Designing a miniprotein binder for a BolA family regulator

How can a helical protein grip a surface where small nonpolar side chains lie among arginines, glutamates and histidines? It has to cover the nonpolar patches without burying unpaired charges. That is the problem posed by this site on a BolA family transcriptional regulator from Roseibium hamelinense. The structures and outcomes below come from modelling and, though likely, have not been checked by experiment.

Target sequence: MSVKKTIETKLQEQFAPVHLNVIDESENHRGHGGWREGGETHFRVQIASTAFDGMSRVNRHRAINDVLAQELQDGVHALAIEARSPDEPDTRIR

Starting binder, 90 residues: SEERAIRLFERLLPALVESGDEEGAPEIIKRELEAEGFEFSDEELERIMDEFERRARRLERRLRRRGDPRARQVDRYFLLFYSNLLISQQ

Modelled complex:
């Protein structure tokens, strides 16, 4: 199962989001022997869930990082997290 | 201190955007954060996030006015920096 699909599955299970979009933003960048370097290292997570109601941005990021701890150890270098409550406007720095 | 984190971000963000080295950026950021050894409360982290967003938006607007296509990369590096800062606090 791809890293993208694993992230999607874990976030769906833990937060039951009303909106979830996981985007692989890795550059197609190759060292000459490094097929592993060809993707799935940088993700954008756009997630809306009632689980985030009343949570600060820091704690929302912590909750997501905790769920994805294994992936962050295994090869995901960074998550660009856009986490909101369903009642919050969908406005972010882009 | 918060001021030191903001100064580091102000230095690194434009440099990372200019270099375009996305594969190397996480290690550069981790190394710089490790050297500083920041320890912040949740309240401080919220303020730092706000300031990082303002600085990133400012750089992005500046690049767009000049027609610089690297403006599209500012958000990516900003979020990468913040993600690594937050992880360093664990």

Each trial is compared with the baseline, the best design so far. Residues belong to the binder unless marked as the target's.

1. What do p.Glu46Gly and p.Glu53Ser do in helix 3? Both glutamates form salt bridges with target Arg57, and Glu46 also hydrogen-bonds to target Ser56 and the backbone of target Arg57 and Val58. The variant is a poorer predicted binder and is dropped. It has no reliable placement on the target, perhaps because two bridges vanish while glycine loosens the helix.

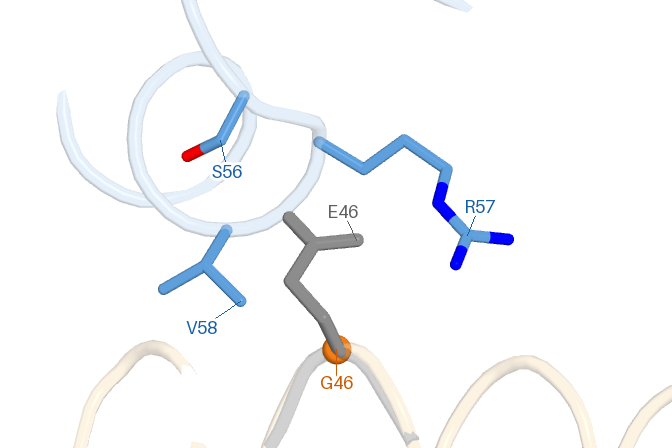
Substitution p.Glu46Gly overlaid on the baseline pose near target Ser56, Arg57 and Val58, with the old side chain gray, the new orange and target residues blue. Only one of the repeated predictions is pictured each time, with dashes for its possible hydrogen bonds; some don't hold up in repeat predictions, and the text doesn't count them.

2. How do p.Met49Tyr and p.Leu79His fare? Met49 rests on target Arg57, and Leu79, in helix 4, on target Ala80. The pair is a predicted gain and becomes the baseline. Tyr49 still covers that arginine, His79 additionally reaches target Glu82, and Ser83 hydrogen-bonds to the backbone of target Ile81. Aromatic rings pair well with arginine, though either substitution could be responsible.

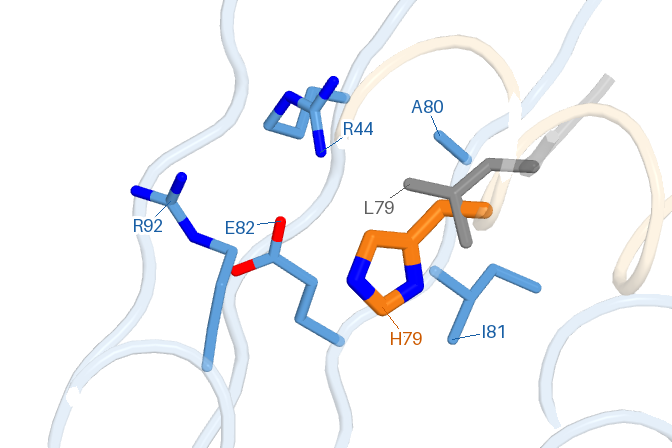
Substitution p.Leu79His beside target Arg44, Ala80, Ile81 and Glu82.

3. What follows from p.Lys30Leu, p.Asp42Gln and p.Arg76Trp? Lys30, in helix 2, hydrogen-bonds to the backbone of target His77, while Asp42 and Arg76 bridge to target Arg62 and Glu25, respectively. Predicted binding hardly moves, so the baseline stays. Leu30 packs on target His77, Gln42 hydrogen-bonds to target Asn59, and Trp76 lies across target Glu25, Arg44 and Ala80. New contacts may simply offset the lost ones.

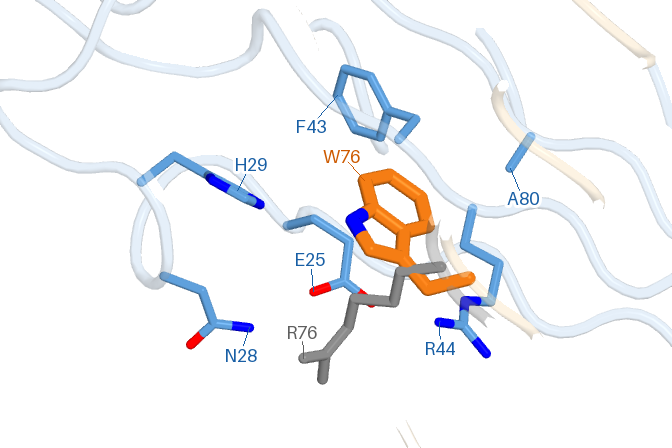
Substitution p.Arg76Trp among target Glu25, Arg44 and Ala80.

4. What about p.Arg57Leu with p.Arg72His? The binder's Arg57 sits near the like charge of target Arg94, and Arg72 has no lasting contact. No real change is predicted, and neither is kept. Neither new residue holds onto the target, and any repulsion removed was probably minor.

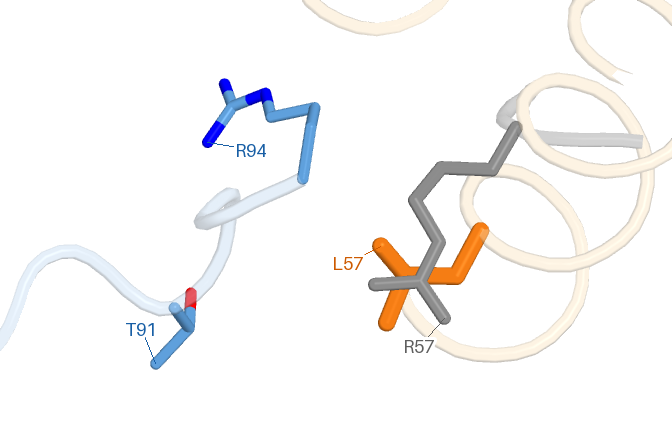
Substitution p.Arg57Leu near target Thr91 and Arg94.

5. What does p.Asn84Leu do in helix 4, where the asparagine just grazes target Leu79? It is expected to help and joins the baseline. Leu84 only brushes target His77, and Glu27 loses its hydrogen bond to that histidine, so contacts do not explain the result. Leucine's stronger preference for helices might.

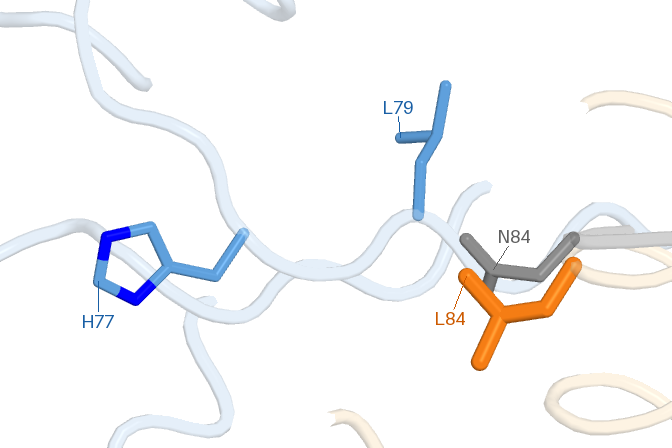
Substitution p.Asn84Leu near target His77 and Leu79.

6. How does the design respond to p.Ala25Phe, p.Pro26Glu and p.Glu53Arg? Ala25 has no stable contact, Pro26 nestles against target His42 and Ala78, and Glu53 skims target Arg94. The result is a large predicted loss, and the set is discarded. No dependable pose emerges. Disturbed packing at the proline or added positive charge near target arginines could each contribute.

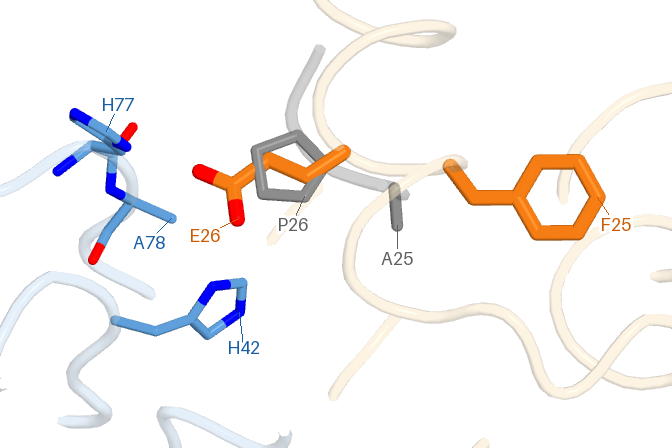
Substitutions p.Pro26Glu and p.Ala25Phe overlaid on the baseline pose near target His42, His77 and Ala78.

7. What happens with p.Glu23Gln and p.Glu46Arg? Glu23 lightly touches target Glu27, Asn28 and His32, while Glu46 retains its hydrogen bonds and its bridge to target Arg57. These are predicted to diminish binding sharply and are set aside. The model cannot place the binder with confidence, plausibly because Arg46 would confront target Arg57 with a like charge.

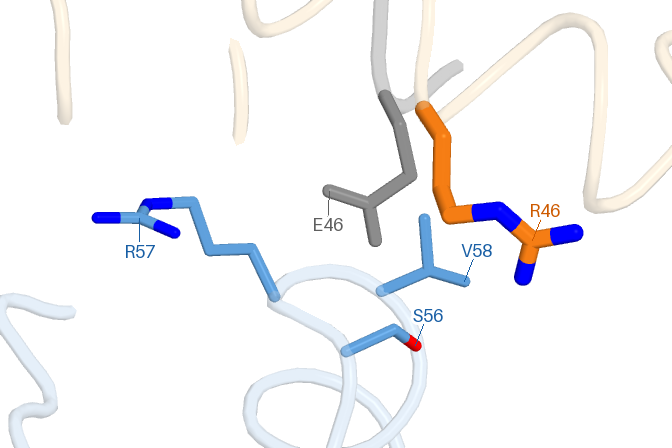
Substitution p.Glu46Arg beside target Ser56, Arg57 and Val58.

8. What comes of p.Glu23Asn and p.Glu27Asp in helix 2? Glu23 grazes the target loop, and the binder's Glu27 lacks a persistent partner. This is a better predicted binder and the new baseline. Asp27 and Lys30 now hydrogen-bond to target His77, and Arg64 to the backbone of target Arg94. The shorter acid may suit the histidine, while Asn23 removes a negative charge near target Glu27.

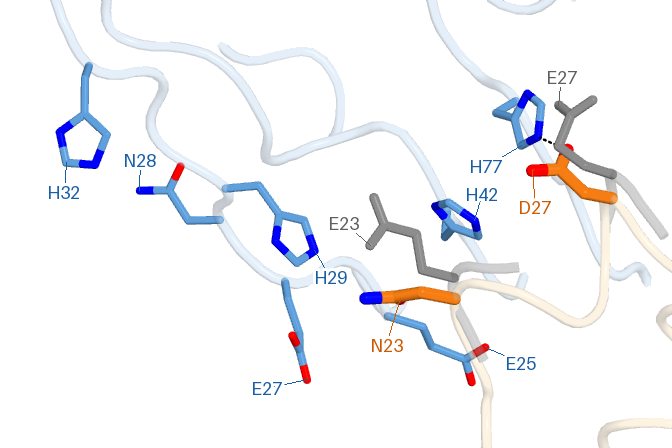
Substitutions p.Glu23Asn and p.Glu27Asp near target Glu27, His29 and His77.

9. How do p.Tyr49Gln and p.Asp75Glu compare with the baseline? Tyr49 covers target Arg57, and Asp75 lies near the similarly charged target Glu82. They are expected to hurt badly and are not retained. Gln49 hydrogen-bonds to target Arg57 and Glu75 reaches target Arg92 and Ile93, but contacts with target Arg44, Asn65 and Arg94 disappear elsewhere. Losing the ring or lengthening the acid may unsettle the fit.

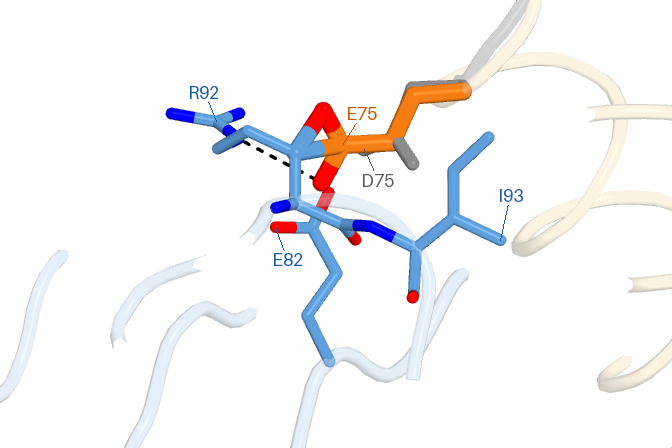
Substitution p.Asp75Glu near target Glu82, Arg92 and Ile93.

10. What is the effect of p.Leu86Ile and p.Ile87Met, late in helix 4? Leu86 packs against target Val58 and His61, and Ile87 against target Asn65. Together they are predicted to boost binding and are carried forward. Ile86 keeps the same partners, while Met87 also reaches target Leu72, probably thanks to its longer, flexible chain.

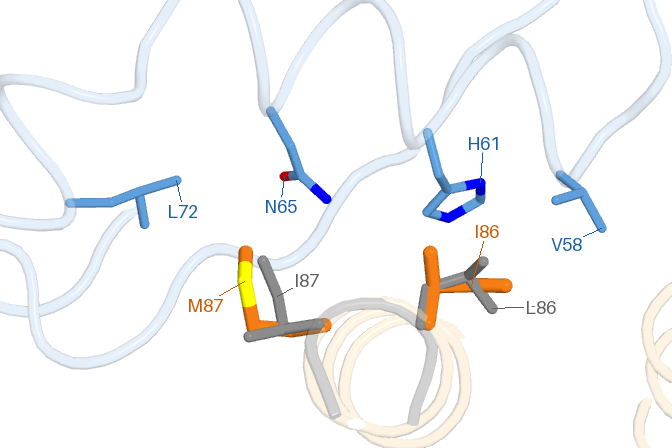
Substitutions p.Leu86Ile and p.Ile87Met against target Val58, His61, Asn65 and Leu72.

11. What does the reversal p.Ile86Leu do alone, with Ile86 resting on target Val58 and His61? It is a predicted loss, so isoleucine stays. Leucine touches the same residues, which suggests that shape matters: isoleucine branches closer to the backbone and may fit more snugly.

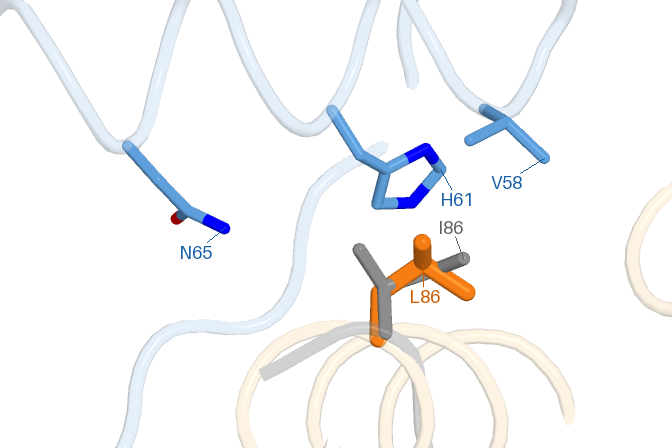
Substitution p.Ile86Leu beside target Val58, His61 and Asn65.

12. Where do p.Arg57Lys, p.Arg76Glu and p.Leu80Phe lead? Arg57 touches target Arg94, Arg76 bridges to target Glu25 and contacts target Arg44, and Leu80 sits on target Ala80. The variant is a much poorer predicted binder and is dropped. Lys57 loses contact, Glu76 faces target Glu25, and Phe80 spreads over target His42 and residues 78 to 80. The pose shifts, breaking hydrogen bonds to target His77 and Ser56. Repulsion and excess bulk are both plausible causes.

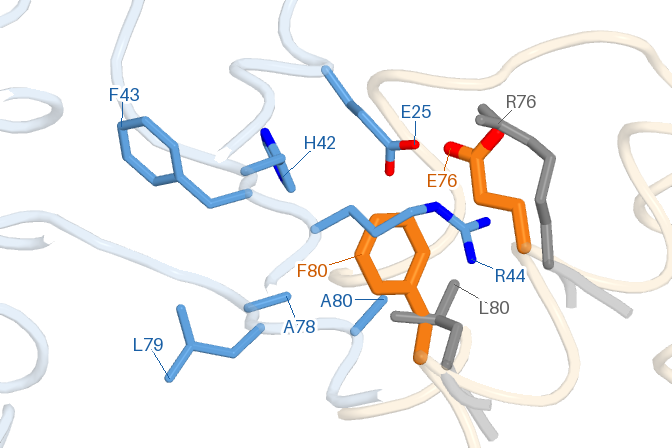
Substitutions p.Arg76Glu and p.Leu80Phe near target Glu25, His42, Arg44 and Ala80.

13. What do p.Arg72Ile and p.Ile86Asn bring? Arg72 has no regular partner, while Ile86 covers target Val58 and His61. The pair is expected to hurt, and the baseline stands. Ile72 stays clear of the target, and Asn86 keeps only target His61. A small polar amide is likely a poor cover for the valine.

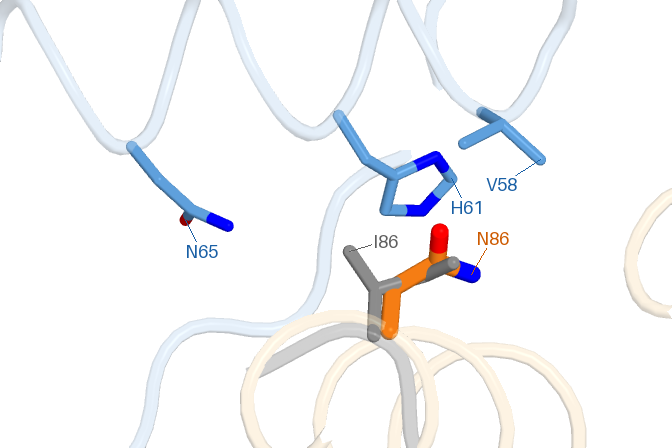
Substitution p.Ile86Asn beside target Val58, His61 and Asn65.

14. What does p.Arg57Lys do by itself, replacing the arginine that touches target Arg94? Predicted binding is about the same, and it is not adopted. Lys57 makes no lasting contact, while Glu60 settles against target Ile93. The loss in trial 12 therefore probably involves position 76 or 80.

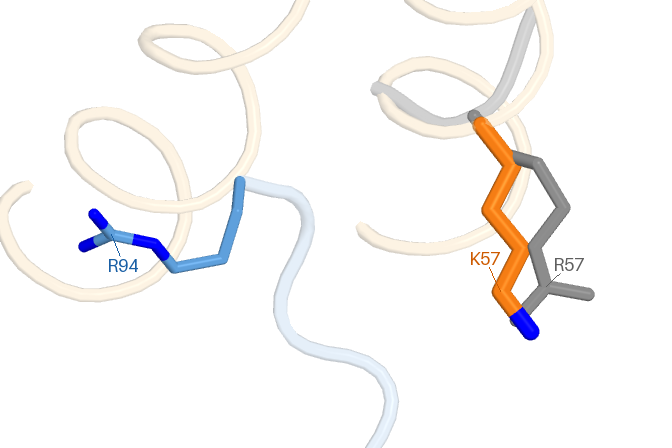
Substitution p.Arg57Lys near target Arg94.

15. How do p.Pro26Thr and p.His79Arg perform? Pro26 lies on target His42 and Ala78, and His79 on target Glu82. A large predicted loss rules them out. Thr26 trades target His42 for His77, and Arg79 touches target Glu82 without a salt bridge. Contacts with target Arg44, Ala80 and Asn65 also go, suggesting that the binder sits less well overall.

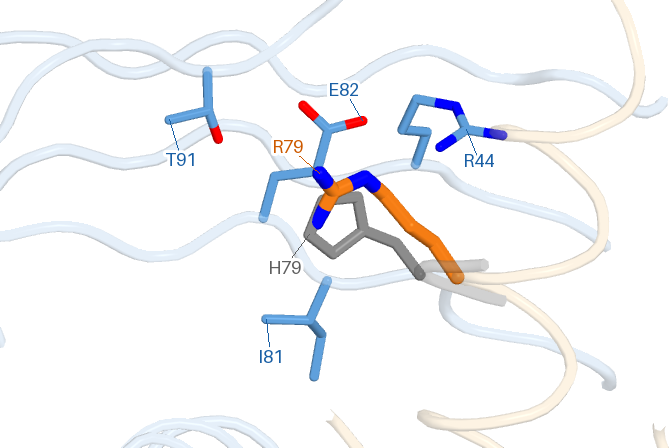
Substitution p.His79Arg near target Arg44, Ile81, Glu82 and Thr91.

16. What results from p.Pro26Glu, p.His79Leu and p.Met87Ile? Pro26 meets target His42 and Ala78, His79 meets target Glu82, and Met87 spans target Asn65 and Leu72. The set is predicted to diminish binding greatly and is left behind. Leu79 adds target Ala80, but Glu26 touches only target His77, Ile87 misses target Leu72, and Asp27 and Lys30 lose hydrogen bonds. Replacing the proline is a recurring suspect, though never tested alone.

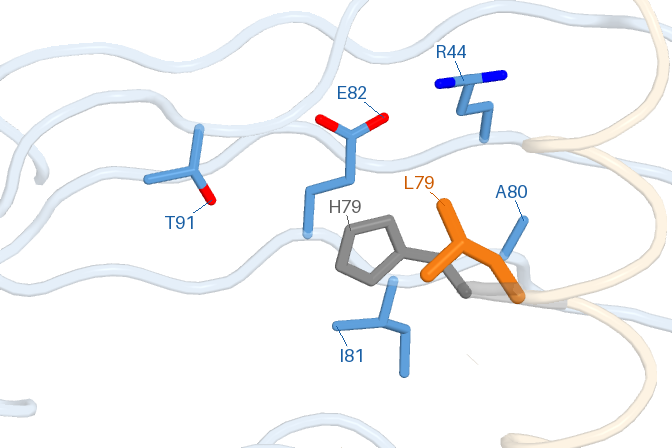
Substitution p.His79Leu near target Arg44, Ala80 and Glu82.

17. What do p.Glu46Thr, p.Arg76Ser and p.His79Val do together? Glu46 bonds to target Ser56, Arg57 and Val58, Arg76 bridges to target Glu25 beside target Arg44, and His79 touches target Glu82. They are a predicted gain and enter the baseline. Thr46 merely grazes target Val58, Ser76 keeps the backbone hydrogen bond to target Arg44, and Val79 packs on target Ala80 and Glu82. Arg57 now engages target Thr91 and Ile93. Less repulsion at target Arg44 and compact packing may outweigh the lost salt bridges.

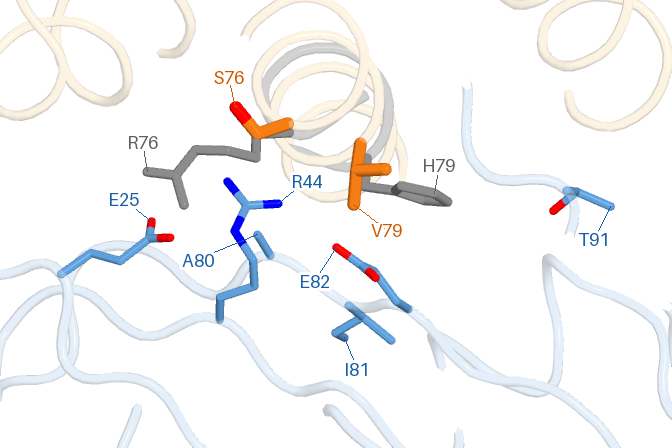
Substitutions p.His79Val and p.Arg76Ser near target Glu25, Arg44, Ala80 and Glu82.

Trial 17 gives the best design overall, a far better predicted binder than the start, with a confidently modelled interface.

Final sequence: SEERAIRLFERLLPALVESGDENGAPDIIKRELEAEGFEFSDEELTRIYDEFERRARRLERRLRRRGDPRARQVDSYFVLFYSLLIMSQQ

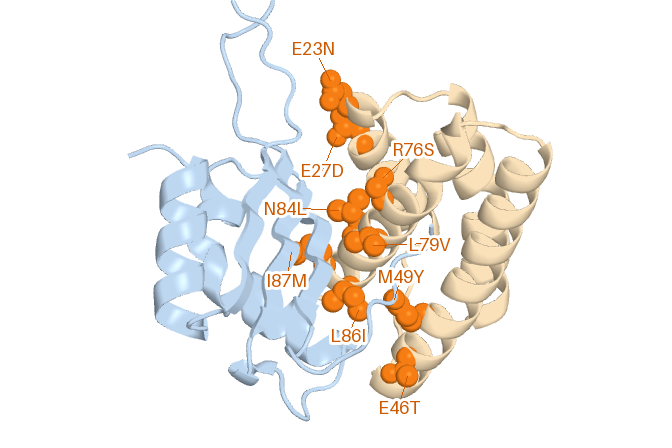
The final complex, with the target pale blue, the binder pale orange and side chains that differ from the start as orange spheres.

So what does this target want? Against its helices, the predictions favor nonpolar side chains: Leu45 and Ile86 on target Val58, and Met87 reaching target Leu72. Over its strands they favor modest sizes, with Val79 and Leu80 on target Ala80 and Pro26 on target His42 and Ala78. Polar groups complete the interface: Asp27 and Lys30 at target His77, Ser76 at target Arg44, Ser83 at the backbone of target Ile81, Asp42 at target Arg62 and Asp75 at target Arg92. Tyr49 offers target Arg57 both a ring and a hydrogen bond, and Leu84 is favored despite little contact.

The predictions argue against leucine or asparagine at 86. More tentatively, since these substitutions come in groups, they discourage replacing Pro26, glycine or arginine at 46, glutamate at 76, arginine at 79 and phenylalanine at 80. Individual salt bridges appear negotiable here, and the models favor a close fit with few like charges facing each other.